Student: The target is a PilZ domain-containing protein: MYDREQRFKMEDTMNAARIEYTEKGVMNAASRRCDIVRISMSSATLAILTQFNLPKQFYLDIPDARITKVGCLLMKVNVNNTIEVRFLRLLTQKELNKIFVYSTHPAHRDYVLDIRA

The starting nanobody, numbered sequentially along its chain, is: QVQLVESGGGMVQPGGSLRLSCAASGFTFSDSYMSWVRRAPGKGPEWVSSILALGNVALYADSVKGRFTISRDNAKNTLYLQMNSLKPEDTALYYCAKHSVIGGRKRIDWGQGTQVTVSS

This is the structural model for those sequences.
Amino acid sequence: MYDREQRFKMEDTMNAARIEYTEKGVMNAASRRCDIVRISMSSATLAILTQFNLPKQFYLDIPDARITKVGCLLMKVNVNNTIEVRFLRLLTQKELNKIFVYSTHPAHRDYVLDIRA
Amino acid sequence: QVQLVESGGGMVQPGGSLRLSCAASGFTFSDSYMSWVRRAPGKGPEWVSSILALGNVALYADSVKGRFTISRDNAKNTLYLQMNSLKPEDTALYYCAKHSVIGGRKRIDWGQGTQVTVSS
């Protein structure tokens, strides 16, 4: 199992998402809003509000793309309240395309088609 | 009943500065992605800048990087665009934009715009 050197191309994006995990000591599900700002088949950069009590493993839900329970490992916490995560399974190209359909990032052209008052 | 009201436009000389504001109501501002989009005379809409709901990540068009700064104050439901080192090509009607997905379709709501004119 030596696949961490295999890199998929990271693409810029802007998608709403949620981090789902179980809080230690209380056996309750917890949920936090986050934003996906970069993503590949194997990894993502997520913008978060705070790293306080964020576990090393959690699930990621991407409601607009109807993707649920993507397992994530927390790999790095950056100084700008973003985190780097590795997925516990690869996303498919179909899943990535669906994420990009709902992305508000300008690289995903539908962003500016209808700016009428 | 989304309402977005832009203000702060005006006439300035090249090299000048302006700060645009957008007062938002009728939706949960702190949950929304916000953008500035501009329309120059005779041209189609051009994306200028976007900011995440938390305000911690901002994106800029190449033409404005280093000169413009987007920000938000979620307590005041207000979006801002600080424009420095203005050039004549920045002349445009500037719109505040709210992004949403409704019924599986992307939707943009925006206000009347505020005019920025940069000329000698």

All structures and binding effects here are computed rather than measured.

How does the binder substitution K106E look for binding?

Tutor: Poor; predicted binding deteriorates, so the starting design remains the baseline. This reverses a charge in CDR3, from positive lysine to negative glutamate. Neither version is placed reliably on the target, so contacts cannot explain the loss.

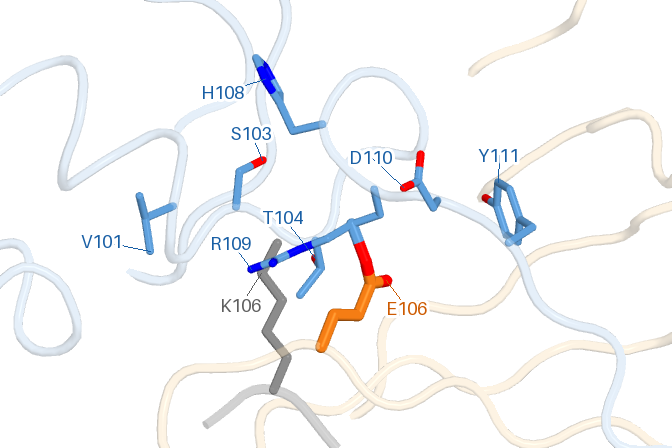
K106E is shown with the old side chain in gray, the new one in orange, and target residues including Ser103, His108 and Arg109 in blue. In every panel, a dashed line is a polar contact in that particular model; the text counts only contacts that most of the models share.

Student: Is S35M something I'd regret ordering, binding-wise?

Tutor: Not really; predicted binding is about the same. A small polar CDR1 side chain becomes longer and hydrophobic, but how the nanobody sits on the target remains uncertain. The baseline keeps Ser35.

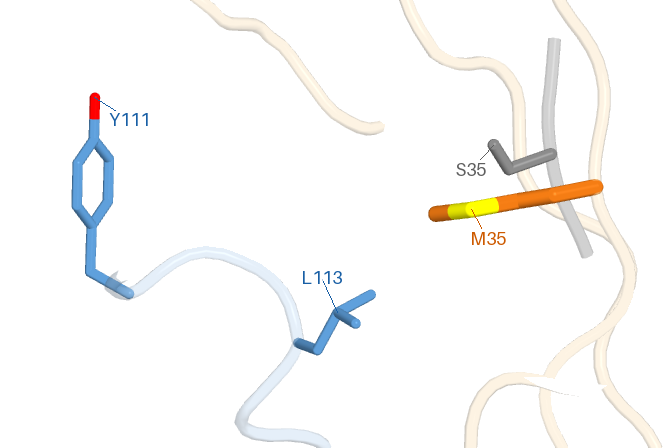
S35M is shown with target Tyr111 and Leu113.

Student: True or false: compared with the baseline, L59I changes binding very little.

Tutor: False; predicted binding improves greatly, and this becomes the baseline. With Leu59 in CDR2 there is no dependable arrangement of the complex, whereas Ile59 rests against target Met14, His105 and Pro106. Those side chains offer surfaces suited to a hydrophobic partner, though that alone doesn't explain why two such similar residues fare so differently.

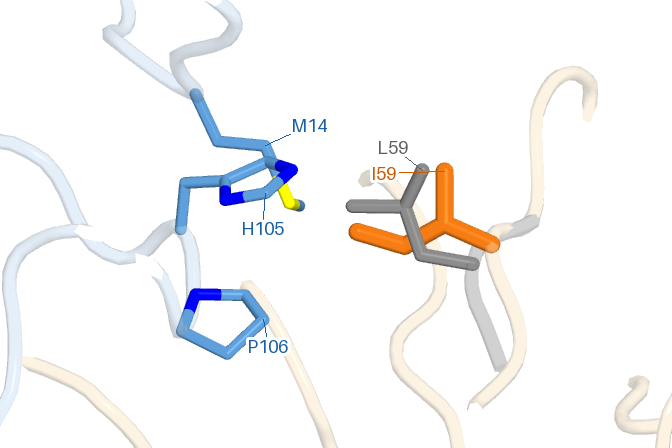
L59I is shown with target Met14, His105 and Pro106.

Student: How does L54V look for binding?

Tutor: Very poor; modelled binding falls sharply, so Leu54 stays. Both residues touch target Leu49 from CDR2, but with valine, binder Ile59 loses its contact with target Pro106. The shorter side chain may make the loop shift to keep its packing.

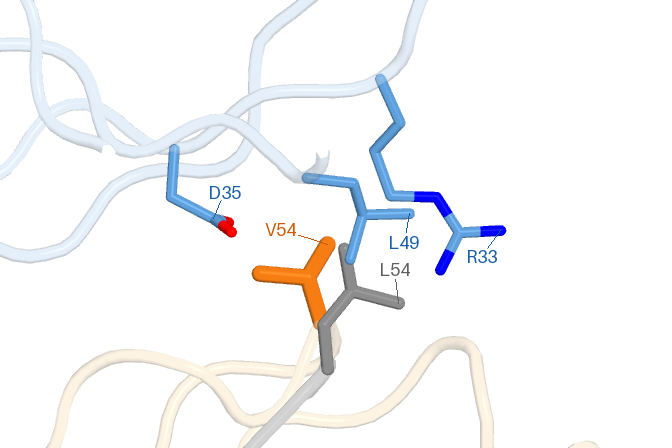
L54V is shown with target Arg33, Asp35 and Leu49.

Student: Would I regret ordering R107M?

Tutor: Probably; binding is predicted to worsen, and Arg107 stays. Neither residue makes a lasting target contact from this CDR3 position. Elsewhere, binder Asp109 gains a salt bridge to target Arg116, while binder Val101 leaves target Asp64. Removing the charge therefore seems to act indirectly, perhaps through loop shape.

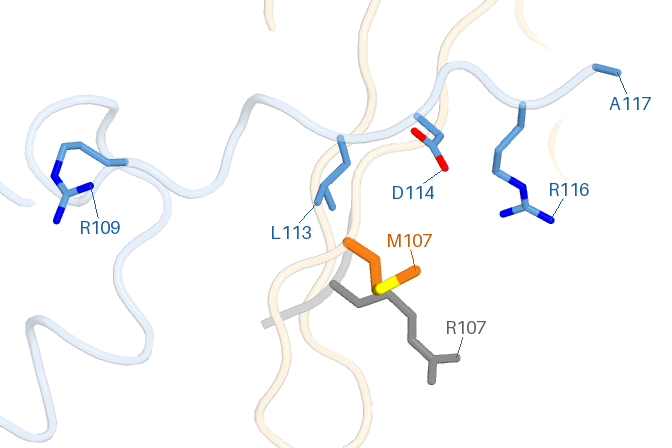
R107M is shown with target Arg109, Asp114 and Arg116.

Student: True or false: I108N makes little difference to binding.

Tutor: True, by prediction, and the baseline keeps Ile108. That CDR3 isoleucine lies against target Arg109, Tyr111 and Asp114; asparagine instead hydrogen-bonds to Arg109. Binder Asp31 gains a salt bridge to target Arg33, binder Leu54 meets target Ile48, and the backbone of binder Arg107 bonds to target Arg109. However, binder Lys106 loses its bond to the backbone of target Ser103. The gains and losses plausibly cancel.

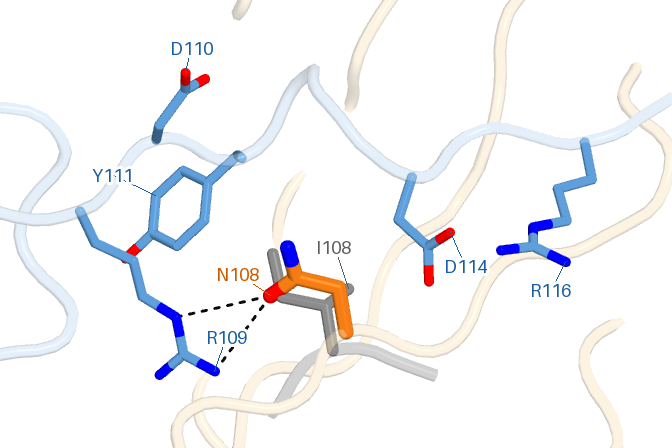
I108N is shown with target Arg109, Tyr111 and Asp114.

Student: What is the binding outlook for Y33L?

Tutor: Very poor; computed binding is far worse, so Tyr33 stays. This CDR1 tyrosine packs against target Met14, Asn15, Asp35 and Thr104, and hydrogen-bonds to Asp35 and the backbones of Asn15 and Ala16. Leucine has neither the ring nor the hydroxyl, and the complex no longer has a reliable arrangement.

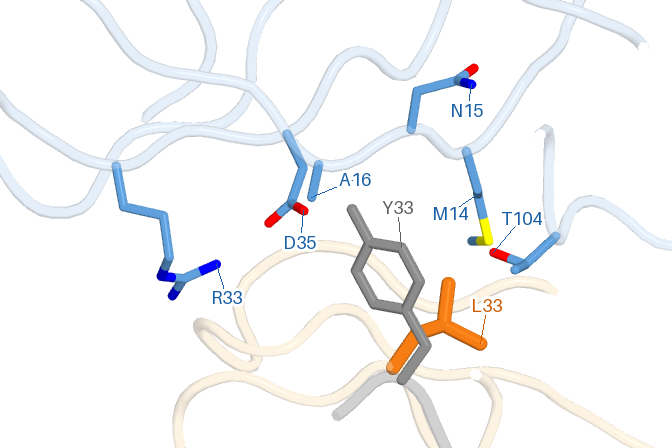
Y33L is shown with target Met14, Asn15, Ala16 and Asp35.

Student: Is Y33V an order I'd regret?

Tutor: Probably; predicted binding again drops steeply, and the baseline is unchanged. Valine is shorter still, cannot supply tyrosine's side-chain hydrogen bonds, and also leaves the nanobody's placement uncertain. Together these steps suggest that hydrophobicity is insufficient here, though they don't separate the ring's contribution from the hydroxyl's.

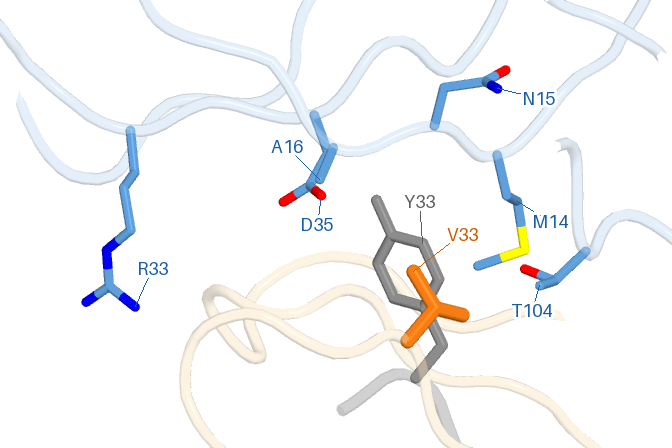
Y33V is shown with target Met14, Asn15, Ala16 and Asp35.

Student: True or false: A53S leaves binding much as it is.

Tutor: False; modelled binding deteriorates, so Ala53 stays. In CDR2, alanine only grazes target Arg33. Serine brushes target Arg33 and Asp35, while binder Val101 loses contact with target Asp64. The added hydroxyl may give up some water without gaining a good hydrogen bond, but such faint contacts settle little.

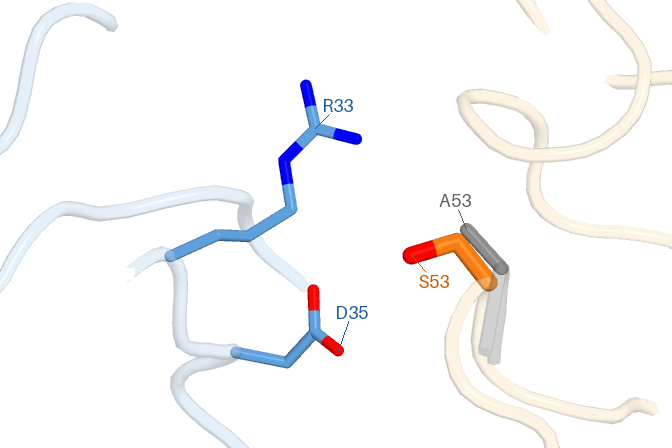
A53S is shown with target Arg33 and Asp35.

Student: How does K106L look for binding?

Tutor: Poor; binding is expected to weaken, and Lys106 stays. The lysine hydrogen-bonds to the backbones of target Val101, Ser103 and His108, and lies against target Val101, Tyr102 and Arg109. Leucine retains only the Arg109 packing, and binder His99 and Ile108 both lose contact with that arginine. Lysine's bonds to backbone carbonyls apparently outweigh the cost of sitting near another positive charge.

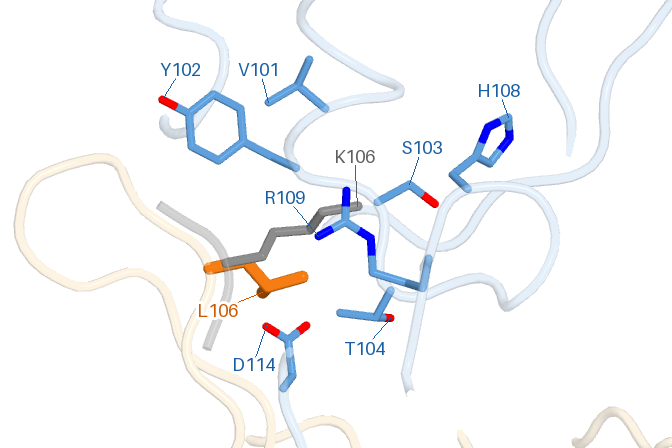
K106L is shown with target Val101, Ser103, His108 and Arg109.

Student: Would I regret ordering V101I in the binder?

Tutor: No, it improves predicted binding and joins L59I in the baseline. Like valine, this CDR3 isoleucine contacts target Asp64 and Tyr102, and its extra carbon may fill the space more snugly. Binder Leu54 also gains contact with target Ile48, so part of the benefit could arise elsewhere.

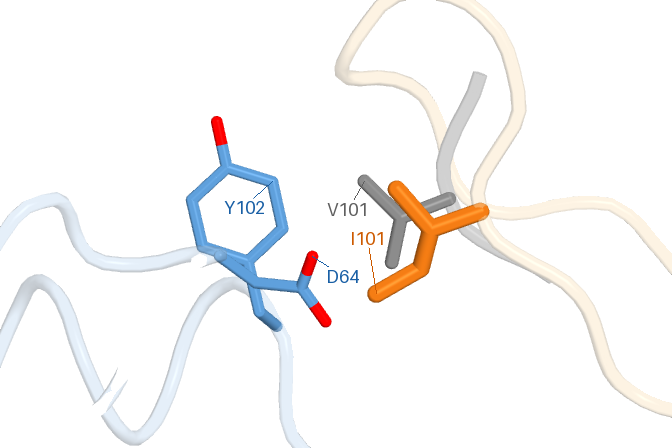
V101I is shown with target Asp64 and Tyr102.

Student: True or false: against this baseline, L52Y changes binding very little.

Tutor: False; computed binding improves greatly, and Tyr52 is carried forward. It keeps the CDR2 leucine's contacts with target Met14, Asp35 and Val37, then reaches target Thr13, packing against it and hydrogen-bonding to its backbone. The backbones of binder Ala53 and Leu54 now bond to target Asp35, and binder Val57 meets target Val37. This apparently better seating of CDR2 seems to outweigh the packing lost between binder Tyr33, Ser50 and Ile101 and target Thr104, Met14 and Asp64, respectively.

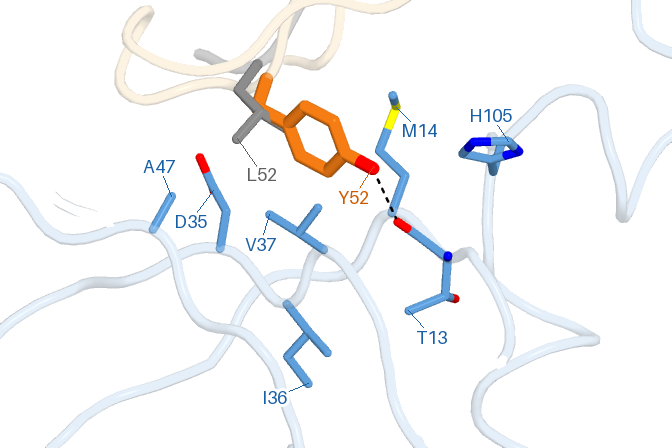
L52Y is shown with target Thr13, Met14, Asp35 and Val37.

Student: How does binding look with L54I?

Tutor: Poor; it is predicted to decline, so Leu54 stays. Isoleucine preserves the backbone bond to target Asp35 and the contact with target Ile48, and adds packing against target Arg33, Cys34, Asp35, Ala47 and Leu49. Yet binder Asn56 loses its bonds to the backbones of target Ile48 and Asn81. Isoleucine and valine both branch next to the backbone, which may suit this position badly, however much surface they touch.

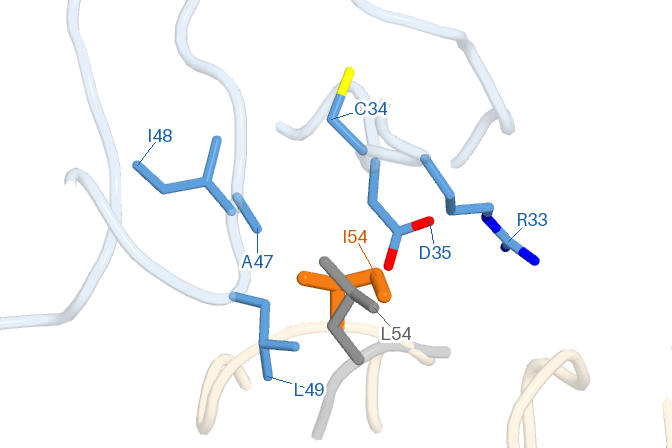
L54I is shown with target Arg33, Asp35, Ile48 and Leu49.

Student: Is the reversion I59L something I'd regret ordering?

Tutor: Not really; expected binding is essentially unchanged, and the baseline keeps Ile59. Either residue lies against target His105 and Pro106. Isoleucine's earlier advantage thus seems to depend on context: with Tyr52 and Ile101 in the binder, the interface may be secure enough to accept either shape.

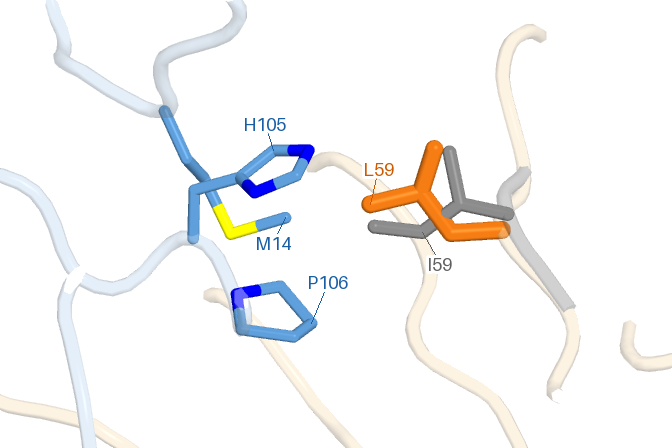
I59L is shown with target Met14, His105 and Pro106.

Student: True or false: N56Y has little effect on binding.

Tutor: False; predicted binding worsens, so Asn56 stays. This CDR2 asparagine hydrogen-bonds to the backbones of target Ile48, Asn80 and Asn81. Tyrosine trades those bonds for packing against target Leu49 and Asn81, while binder Val37 gains contact with target Ile115. The added packing seems a poor exchange for a well-placed amide.

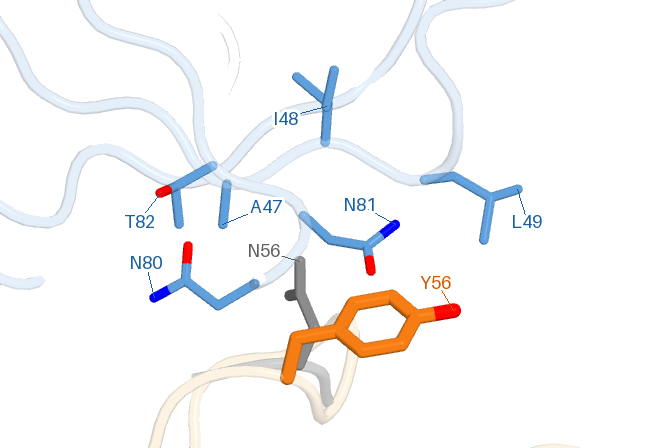
N56Y is shown with target Ile48, Leu49, Asn80 and Asn81.

Student: And how does N56D look?

Tutor: Poor; modelled binding weakens, and the baseline stands. Aspartate touches target Asn80 and makes a backbone-to-backbone bond with it, but the bonds to target Ile48 and Asn81 disappear. Binder Tyr33 also loses its hold on target Asn15 and Ala16, although it regains target Thr104 and binder Leu54 adds packing against target Arg33 and Asp35. Aspartate matches asparagine's size but lacks its side-chain hydrogen-bond donor, which probably matters here.

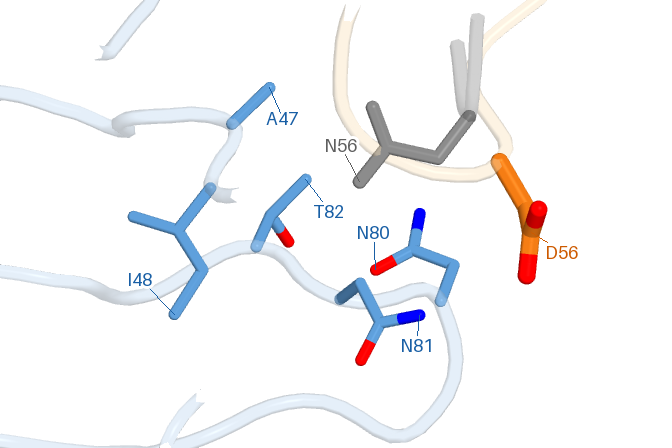
N56D is shown with target Ile48, Asn80 and Asn81.

Student: Would I regret ordering V57W?

Tutor: Probably; predicted binding is far worse, so Val57 stays. Tryptophan keeps this CDR2 position's contact with target Val37 and extends to target Asn80 and Thr82, but binder Asn56 loses its bonds to the backbones of target Asn80 and Asn81. The bulky ring may push its neighbour out of position.

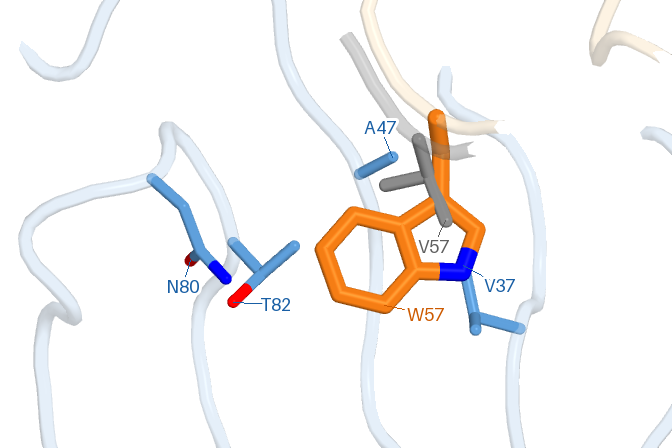
V57W is shown with target Val37, Asn80 and Thr82.

Student: Which design comes out best overall?

Tutor: The one carrying L52Y/L59I/V101I, with a confidently modelled interface and far better predicted binding than the start: QVQLVESGGGMVQPGGSLRLSCAASGFTFSDSYMSWVRRAPGKGPEWVSSIYALGNVAIYADSVKGRFTISRDNAKNTLYLQMNSLKPEDTALYYCAKHSIIGGRKRIDWGQGTQVTVSS

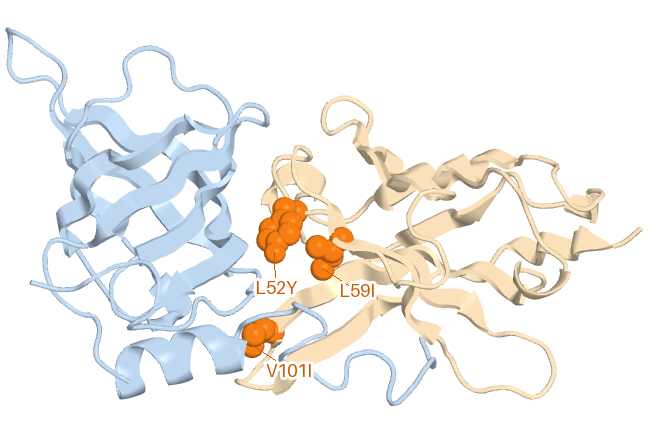
The final complex is shown with the target in pale blue, the binder in pale orange, and the L52Y/L59I/V101I side chains as orange spheres.

Student: So what does this target want from a binder?

Tutor: The predictions favor side chains that hydrogen-bond to its backbone, supported by well-fitted packing. Tyrosines at binder positions 33 and 52 do both around target Thr13 to Ala16, and also contact target Asp35. Binder position 56 favors asparagine's small amide, and position 106 favors lysine's long reach and donor tip.

Around these, the predictions favor modest hydrophobic residues in the binder: alanine at 53, leucine at 54, valine at 57, isoleucine at 101, and isoleucine or, in the final context, leucine at 59. Framework residues contribute too, with binder Trp47 against target Pro106 and Tyr111, and binder Arg39, Tyr95 and Trp110 against target Ile115, though no step tests them.

They disfavor replacing binder Tyr33 with a smaller aliphatic residue, giving up Asn56, Lys106 or Arg107, branching next to the backbone at 54, and adding great bulk at 57. Extra contact tends not to help predicted binding when it costs hydrogen bonds to the target's backbone.